# Nanobody mutants against a DUF218 protein

The target was a DUF218 domain-containing protein from Rhodoblastus sphagnicola.

Target sequence: MAMALRKVIVVPDGLQAERGTGRALPQPSFMYRGVLDHAARQYLRDTLYLAPANDFGCGVCEQAAAAAYLRKAAPDVVCVAVAYGQSNYIDTRGNARGMRLHFEQRSAWPVPPITLIAARPHARRAALCFRKEGFLIERLVAVDCSIPPEEPVVSRLWYYRWPTIHATYEALAYLRDLLRPAA

Starting nanobody (VHH): QVQLVESGGGSVQAGGSLRLSCAASGSISRILVMGWFRQAPGKEREGVAALRTRDGSTYYADSVKGRFTVSLDNAKNTVYLQMNSLKPEDTALYYCAASRIDYEYGDWTAEYDYWGQGTQVTVSA

Modelled complex:
Amino acid sequence: MAMALRKVIVVPDGLQAERGTGRALPQPSFMYRGVLDHAARQYLRDTLYLAPANDFGCGVCEQAAAAAYLRKAAPDVVCVAVAYGQSNYIDTRGNARGMRLHFEQRSAWPVPPITLIAARPHARRAALCFRKEGFLIERLVAVDCSIPPEEPVVSRLWYYRWPTIHATYEALAYLRDLLRPAA
Amino acid sequence: QVQLVESGGGSVQAGGSLRLSCAASGSISRILVMGWFRQAPGKEREGVAALRTRDGSTYYADSVKGRFTVSLDNAKNTVYLQMNSLKPEDTALYYCAASRIDYEYGDWTAEYDYWGQGTQVTVSA
């Protein structure tokens, strides 16, 4: 088996919210499901690396919920729900750092240029953060997915409901992340 | 599809050793984790040991640490469980299992996709 296989990394995009409360449930959000479905269809022959992320207080992290989702929704998919040994909130730079550490700990760093898959509103900032952690990105896949008006969102991600506010948030966060030092 | 076939079970006296084998066939390149489980009569099935196929990381139940060793022969697509210093409480039906999903945060004993038929291990006092 060739060890030079490309790495396909899926960027997390939240957990499902409980209607009425905004509490996180142990399932991927509407946006994250869209990204995961696209990855499973287009990269079926690849191993999908689900970048480490948050549990939003529900006790199941985003990547574990995503893996459980894929086990049912895409029976032929192979994926890794990557661990990150941190209990604090993990931002987008932290998603990327967790992936870097995963490969370093397995003596597989640096990796070949990656395919990075993310929801379109977040994709450019995700790519910036991954480049800052030393990844070379061969392909950035920005998945189109619109949250329905009545779809609940977790309280921490309230701005996901408002596309204009979400875009403004991403622009400001991009500038902040651009000014952070490279790894 | 992945097929798993266990072998090497049998009877042994306390303090003895056995080596279990699990030969994997089919779509084995899709397997990220292989594990050993056991079930004694009247008890729930429990995880014994597991191995990540791509980096060789191993995991053990506390009850078997230092006595059991899991290993992988990639050339033969076979996982072994070397069981030393066997005790009567190790008596159980031993199963090989495999998963196409690796939950690095998760319980290494949860959610395996493929299972063998089992091989009996009996340890006499």

The target's site centred on a strand, V78 to A81, bordered by loops and by helices carrying R71, H102 and R106. Numbering ran sequentially along each chain, without an antibody scheme. All structures and outcomes came from computation, and none from experiment. Each mutant was built on the incumbent, the best design so far, and compared with it.

## S29Y/Y105G

For S29Y/Y105G, predicted affinity was higher than for the starting design. In CDR1, Y29 gained a hydrogen bond to target R45, while binder R30 formed a salt bridge with target D76. In CDR3, Y105 had rested against target C61, Q63, A83 and Y84, whereas glycine only grazed A83. Neither change could be credited alone, and both were carried forward.

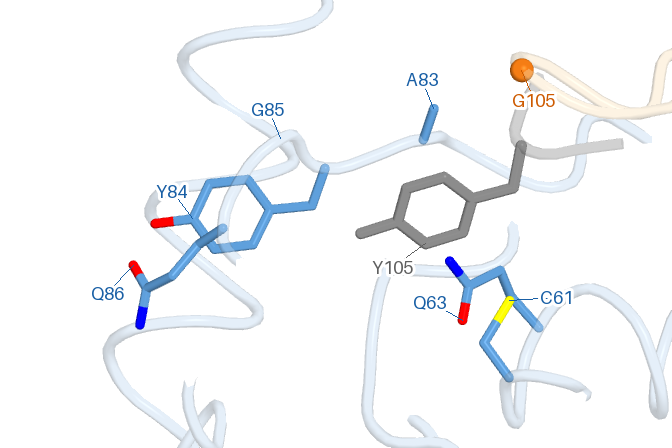
Y105G near target C61, Q63, A83 and Y84, with the old side chain gray, the new orange and target residues blue. Dashes in these pictures mark polar contacts in a single prediction; some don't hold up in repeat predictions, and the text doesn't count them.

## E111T/D113E

Should E111T/D113E be made, recognition was predicted to deteriorate sharply. Both original CDR3 acids formed salt bridges with target R71. Threonine removed one charge and glutamate extended the other's reach, possibly upsetting that pairing, though the mutant could not be placed reliably.

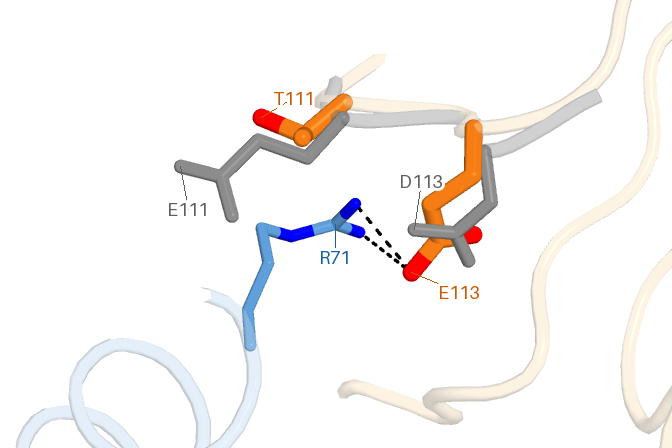
E111T/D113E beside target R71.

## D55T/Y103N

The pair D55T/Y103N helped predicted binding. In CDR2, T55 traded a salt bridge with target R106 for packing against it, and binder R52 no longer sat near that like charge. In CDR3, Y103 had lain against target A64 and A67 and hydrogen-bonded to the A68 backbone; asparagine just brushed A64 and A81. Relief of repulsion or crowding may have outweighed the lost contacts. Both changes joined the incumbent.

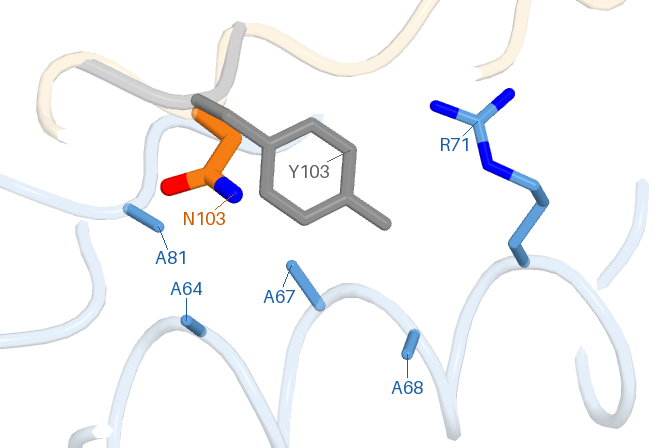
Y103N near target A64, A67, A68 and A81.

## L32Y/Y112F

With L32Y/Y112F, the binder was expected to bind far less tightly, and no dependable pose emerged. L32 in CDR1 had leaned on target V78, where tyrosine may have been too large. Y112 in CDR3, which lost its hydroxyl, had only skimmed target R71.

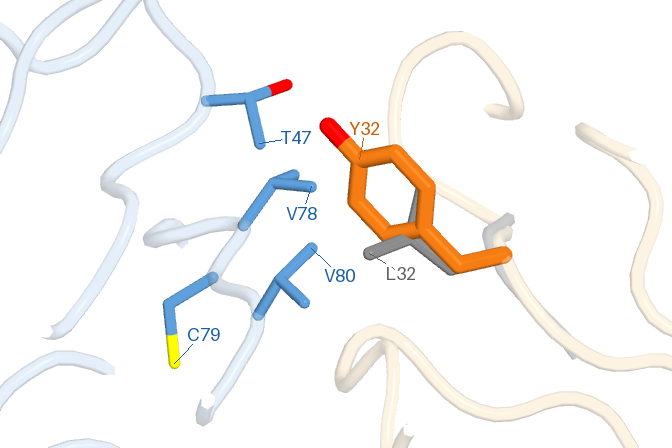
L32Y overlaid on the incumbent's pose, near target V78 and V80.

## R30N/N103D

Mutant R30N/N103D had far lower predicted affinity, with an uncertain placement. Binder R30 had hydrogen-bonded to the target D76 backbone and lain along D76 and V78. Asparagine lacked its reach and charge, while D103 introduced an acid where asparagine had faced target alanines. Either could have been responsible.

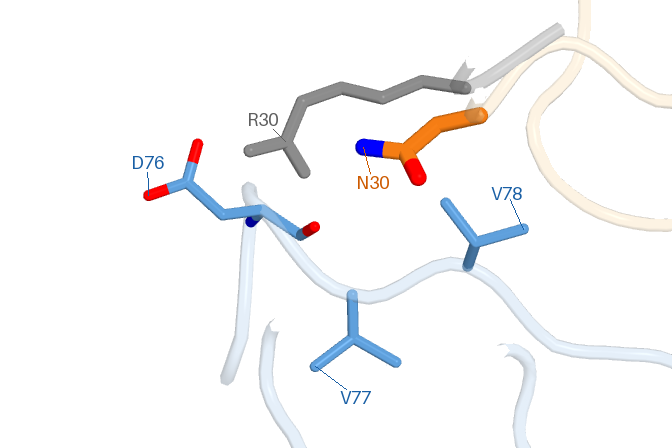
R30N overlaid on the incumbent's pose, near target D76 and V78.

## G105Y/E111D

Under G105Y/E111D, modelled recognition deteriorated greatly. The restored tyrosine met target C61, A83 and Y84 and hydrogen-bonded to the Y84 backbone. The shorter D111 kept its backbone hydrogen bond and packing with target R71 but lost the salt bridge. The added aromatic contact did not rescue the pair.

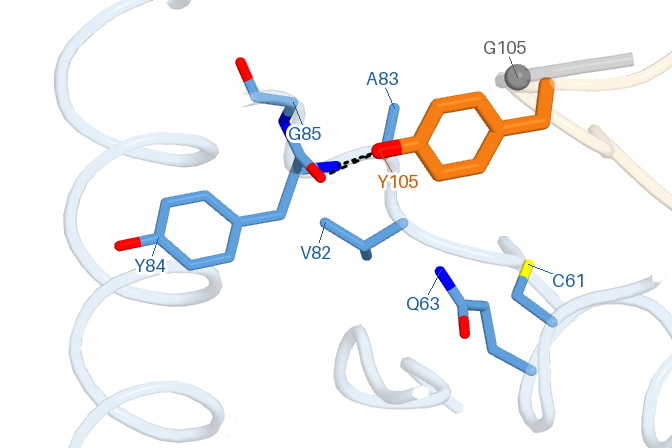
G105Y near target C61, A83 and Y84.

## Y29L/G105Y

Y29L/G105Y hurt predicted binding. In the incumbent, Y29 no longer held a steady target contact, and leucine made none either. Y105 again reached target C61 and A83. The contacts did not explain the decline, but suspicion fell on the recurring tyrosine.

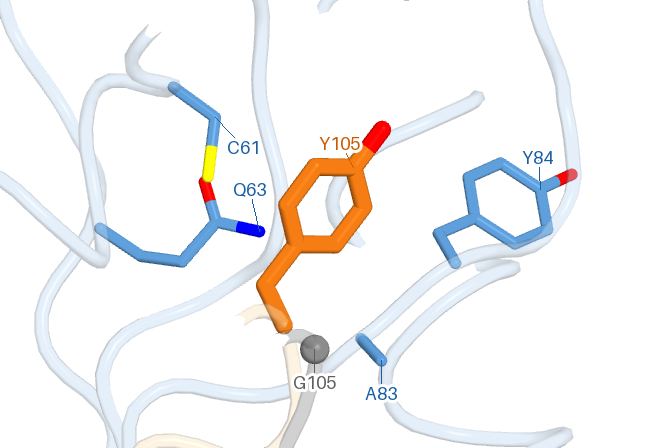
G105Y near target C61 and A83.

## N103Y/G106T

With N103Y/G106T, much weaker binding was expected. Y103 recovered its contacts with target A64, A67 and the A68 backbone, while binder position 106 made no lasting contact as either residue. The ring's bulk or the loss of a flexible glycine may have strained CDR3.

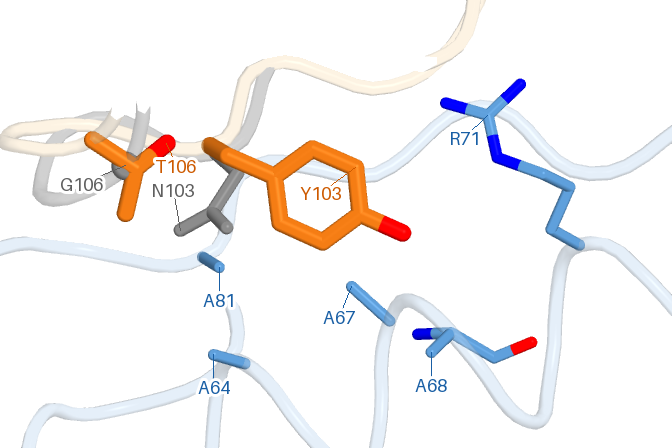
N103Y/G106T near target A64, A67 and A68.

## L32A/G106T

For L32A/G106T, computed affinity fell below the incumbent's. Alanine only grazed target V78 and C79, giving up leucine's hydrophobic packing, and T106 remained uninvolved. Binder R100 gained contact with target D76 but lost hydrogen bonds to the R71 and A74 backbones. Binder E111 also lost its backbone bond to R71, suggesting that CDR3 had shifted.

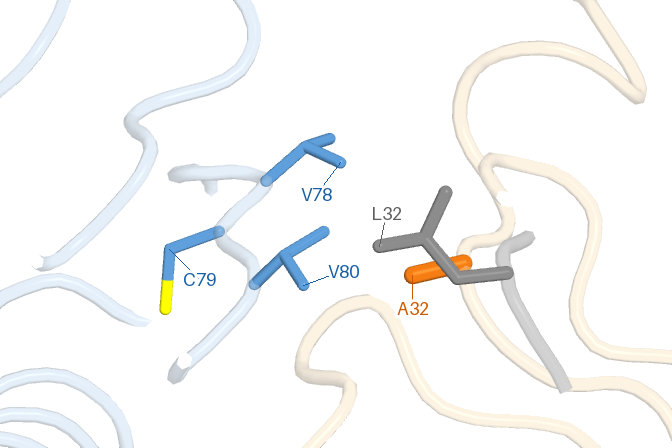
L32A near target V78 and C79.

## Y29L/E111D

Given Y29L/E111D, recognition was predicted to continue essentially unaltered, and the incumbent stayed. L29 had no stable contact, and D111 kept only its backbone hydrogen bond to target R71. Binder R30 exchanged packing against target D76 for a hydrogen bond to the L44 backbone. Tolerance of this pair pointed to G105Y as the likelier liability in the earlier mutants sharing these changes.

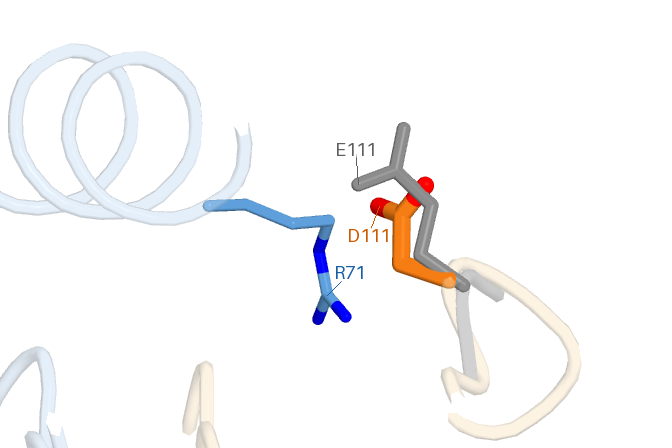
E111D beside target R71.

## L32A/G105Y

The combination L32A/G105Y badly hurt predicted binding. A32 again loosened the contact with target V78, while Y105 met C61, Q63, A83 and the Y84 backbone. Binder Y29 settled against target R45, but binder R100 came near the like charge of target R71. The drop exceeded that of L32A/G106T, consistent with a cost for tyrosine at 105.

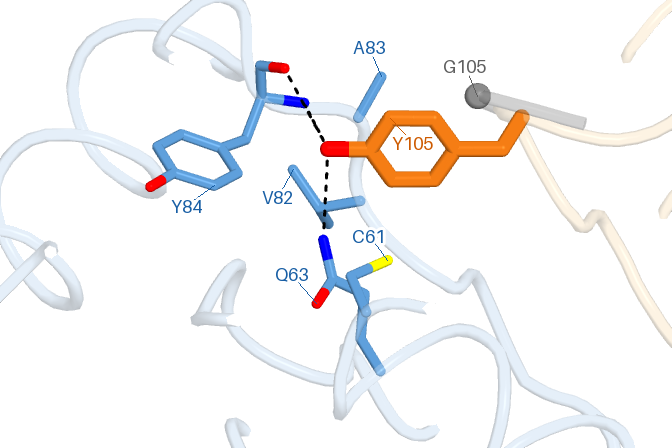
G105Y near target C61, Q63, A83 and Y84.

## R100H/I101L

With R100H/I101L, the binder was expected to hold far more weakly, and its pose was unresolved. In CDR3, R100 had hydrogen-bonded to the backbones of target R71, A74, P75 and V77, a network histidine was probably too short to reproduce. I101 had nestled against target A67, R71 and C79, where leucine's different branching may have fitted poorly.

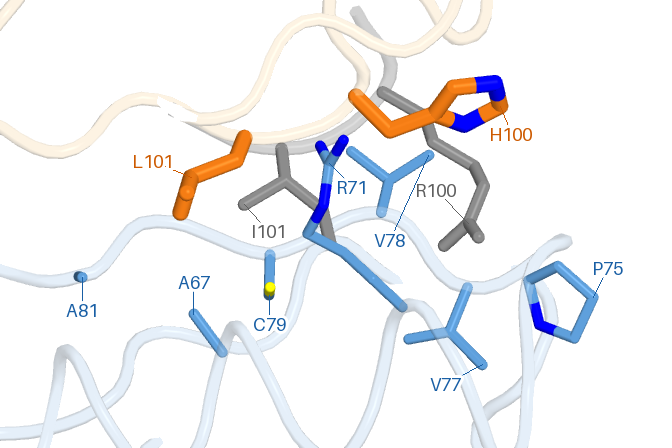
R100H/I101L near target A67, R71, P75, V77 and C79.

## R30Y/Y112E

Mutant R30Y/Y112E showed much lower predicted affinity and no trustworthy pose. Tyrosine replaced the flexible, positive side chain beside target D76 and V78. Glutamate removed a ring that had made little contact with target R71 but might have supported CDR3.

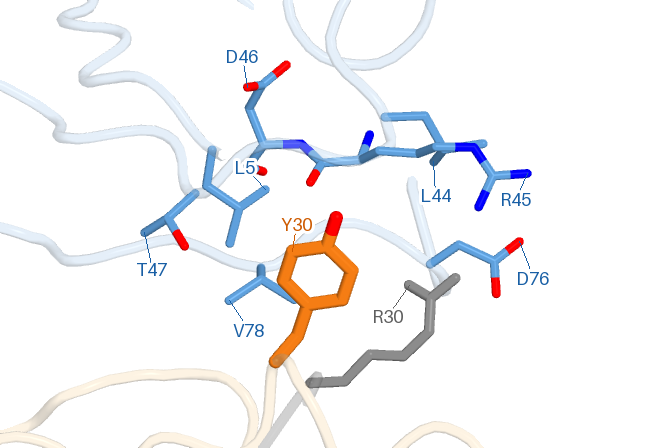
R30Y overlaid on the incumbent's pose, near target R45, D76 and V78.

## L32F/S99F

Should L32F/S99F be introduced, recognition was expected to deteriorate severely. The complex could not be modelled with confidence. S99 in CDR3 had hydrogen-bonded to target R71, which phenylalanine's side chain could not do, and a ring at 32 again risked crowding target V78.

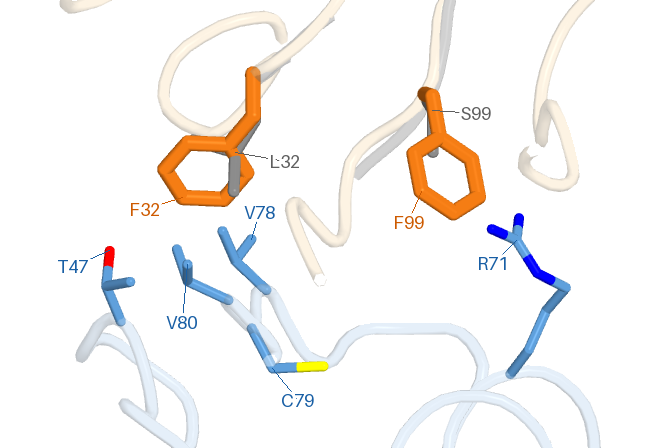
L32F/S99F overlaid on the incumbent's pose, near target R71 and V78.

## D102I/E111F

D102I/E111F was very damaging to predicted binding and left the pose in doubt. D102 in CDR3 had paired its backbone with target C79 and A81 and rested on V80. Isoleucine could in principle keep that pairing, whereas F111 removed the acid facing target R71, but their effects were not separated.

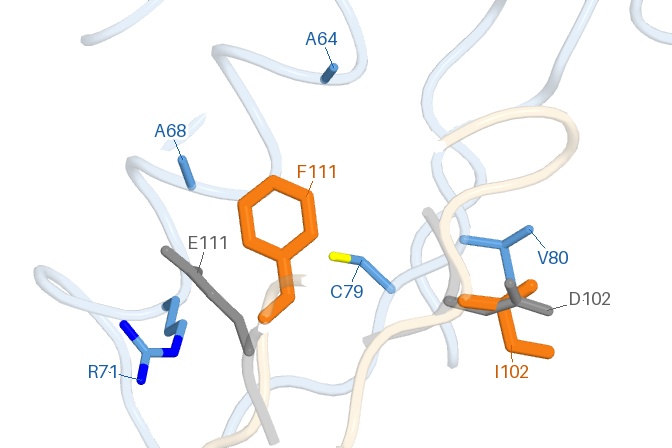
D102I/E111F near target R71, C79 and V80.

## R54L/N103Y

With R54L/N103Y, far looser binding was predicted. R54 in CDR2 had touched and hydrogen-bonded to target T47, while leucine made no steady contact. Y103 regained target A64, A67 and the A68 backbone, again without rescuing the mutant.

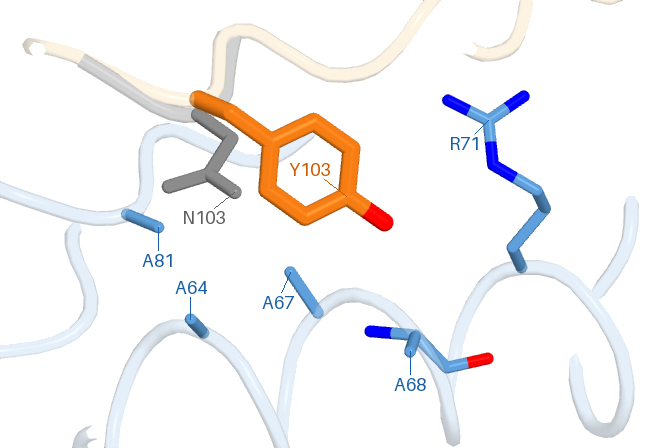
N103Y near target A64, A67 and A68.

## R30Y/I101F

For R30Y/I101F, modelled affinity was far lower, and the placement was unreliable. The binder lost its arginine beside target D76, and phenylalanine may have overfilled the space isoleucine occupied among target A67, R71 and C79.

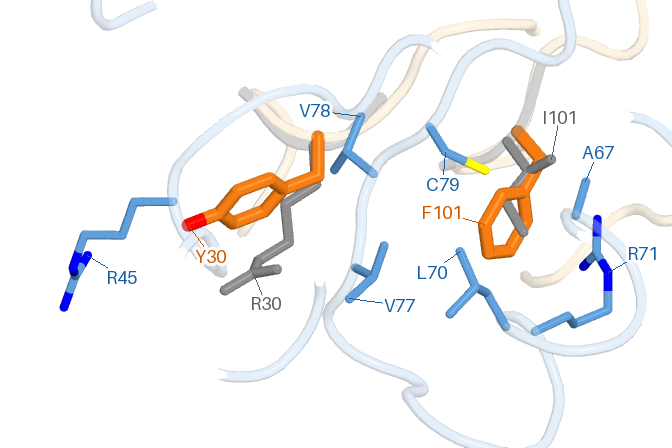
R30Y/I101F near target R45, A67, R71, V78 and C79.

## R100N/D102A

Under R100N/D102A, predicted recognition deteriorated steeply, with no convincing pose. Asparagine probably could not span the target backbone from R71 to V77 as arginine had, and alanine offered less surface to target V80. Both original residues had also paired their backbones with target C79.

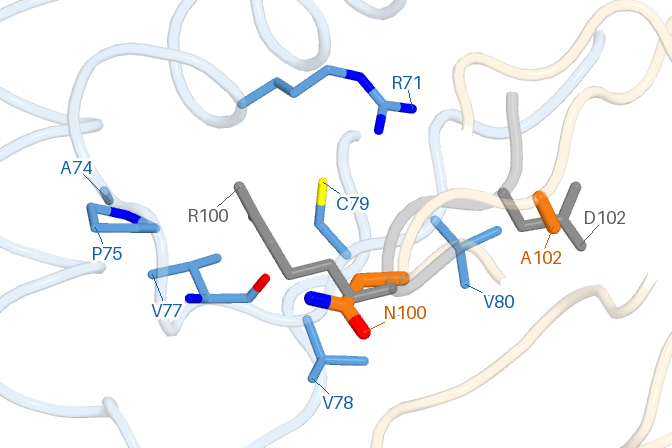
R100N/D102A overlaid on the incumbent's pose, near target R71, P75, V77, C79 and V80.

## The best design and the target's preferences

The best design carried S29Y/D55T/Y103N/Y105G. It was predicted to bind far better than the start, with a confidently modelled interface.

Final sequence: QVQLVESGGGSVQAGGSLRLSCAASGSIYRILVMGWFRQAPGKEREGVAALRTRTGSTYYADSVKGRFTVSLDNAKNTVYLQMNSLKPEDTALYYCAASRIDNEGGDWTAEYDYWGQGTQVTVSA

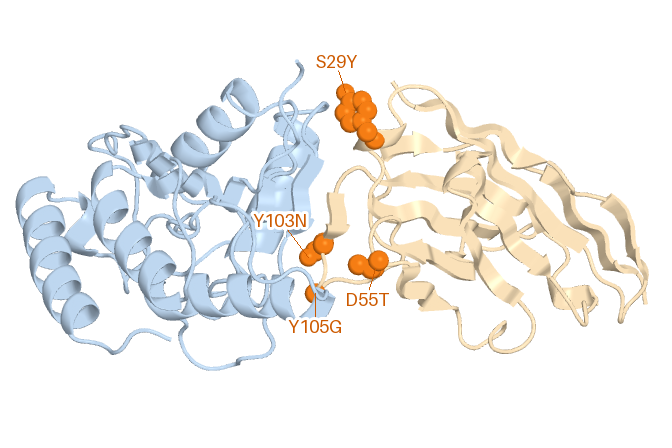
The final complex, with the target pale blue, the binder pale orange and side chains differing from the start as orange spheres.

The predictions favored a CDR3 paired backbone to backbone with target C79 and A81 through binder R100, D102 and E104. They favored a long hydrogen-bond donor at 100 and isoleucine at 101. Binder E104, never varied, engaged target H102 and R106. Target R71 was met by a small polar S99 and acids at 111 and 113, although aspartate at 111 was tolerated alongside Y29L. Outside CDR3, the preferred residues were arginine at 30 by target D76, leucine at 32 against V78, arginine at 54 by T47 and threonine at 55 against R106.

Because changes came in pairs, single-position preferences remained inferences. The predictions favored keeping this core, retaining N103, G105 and G106, and avoiding aromatic rings at binder positions 30, 32, 99, 101 and 111. They also disfavored tyrosine at 103 and 105, even though it touched more of the target.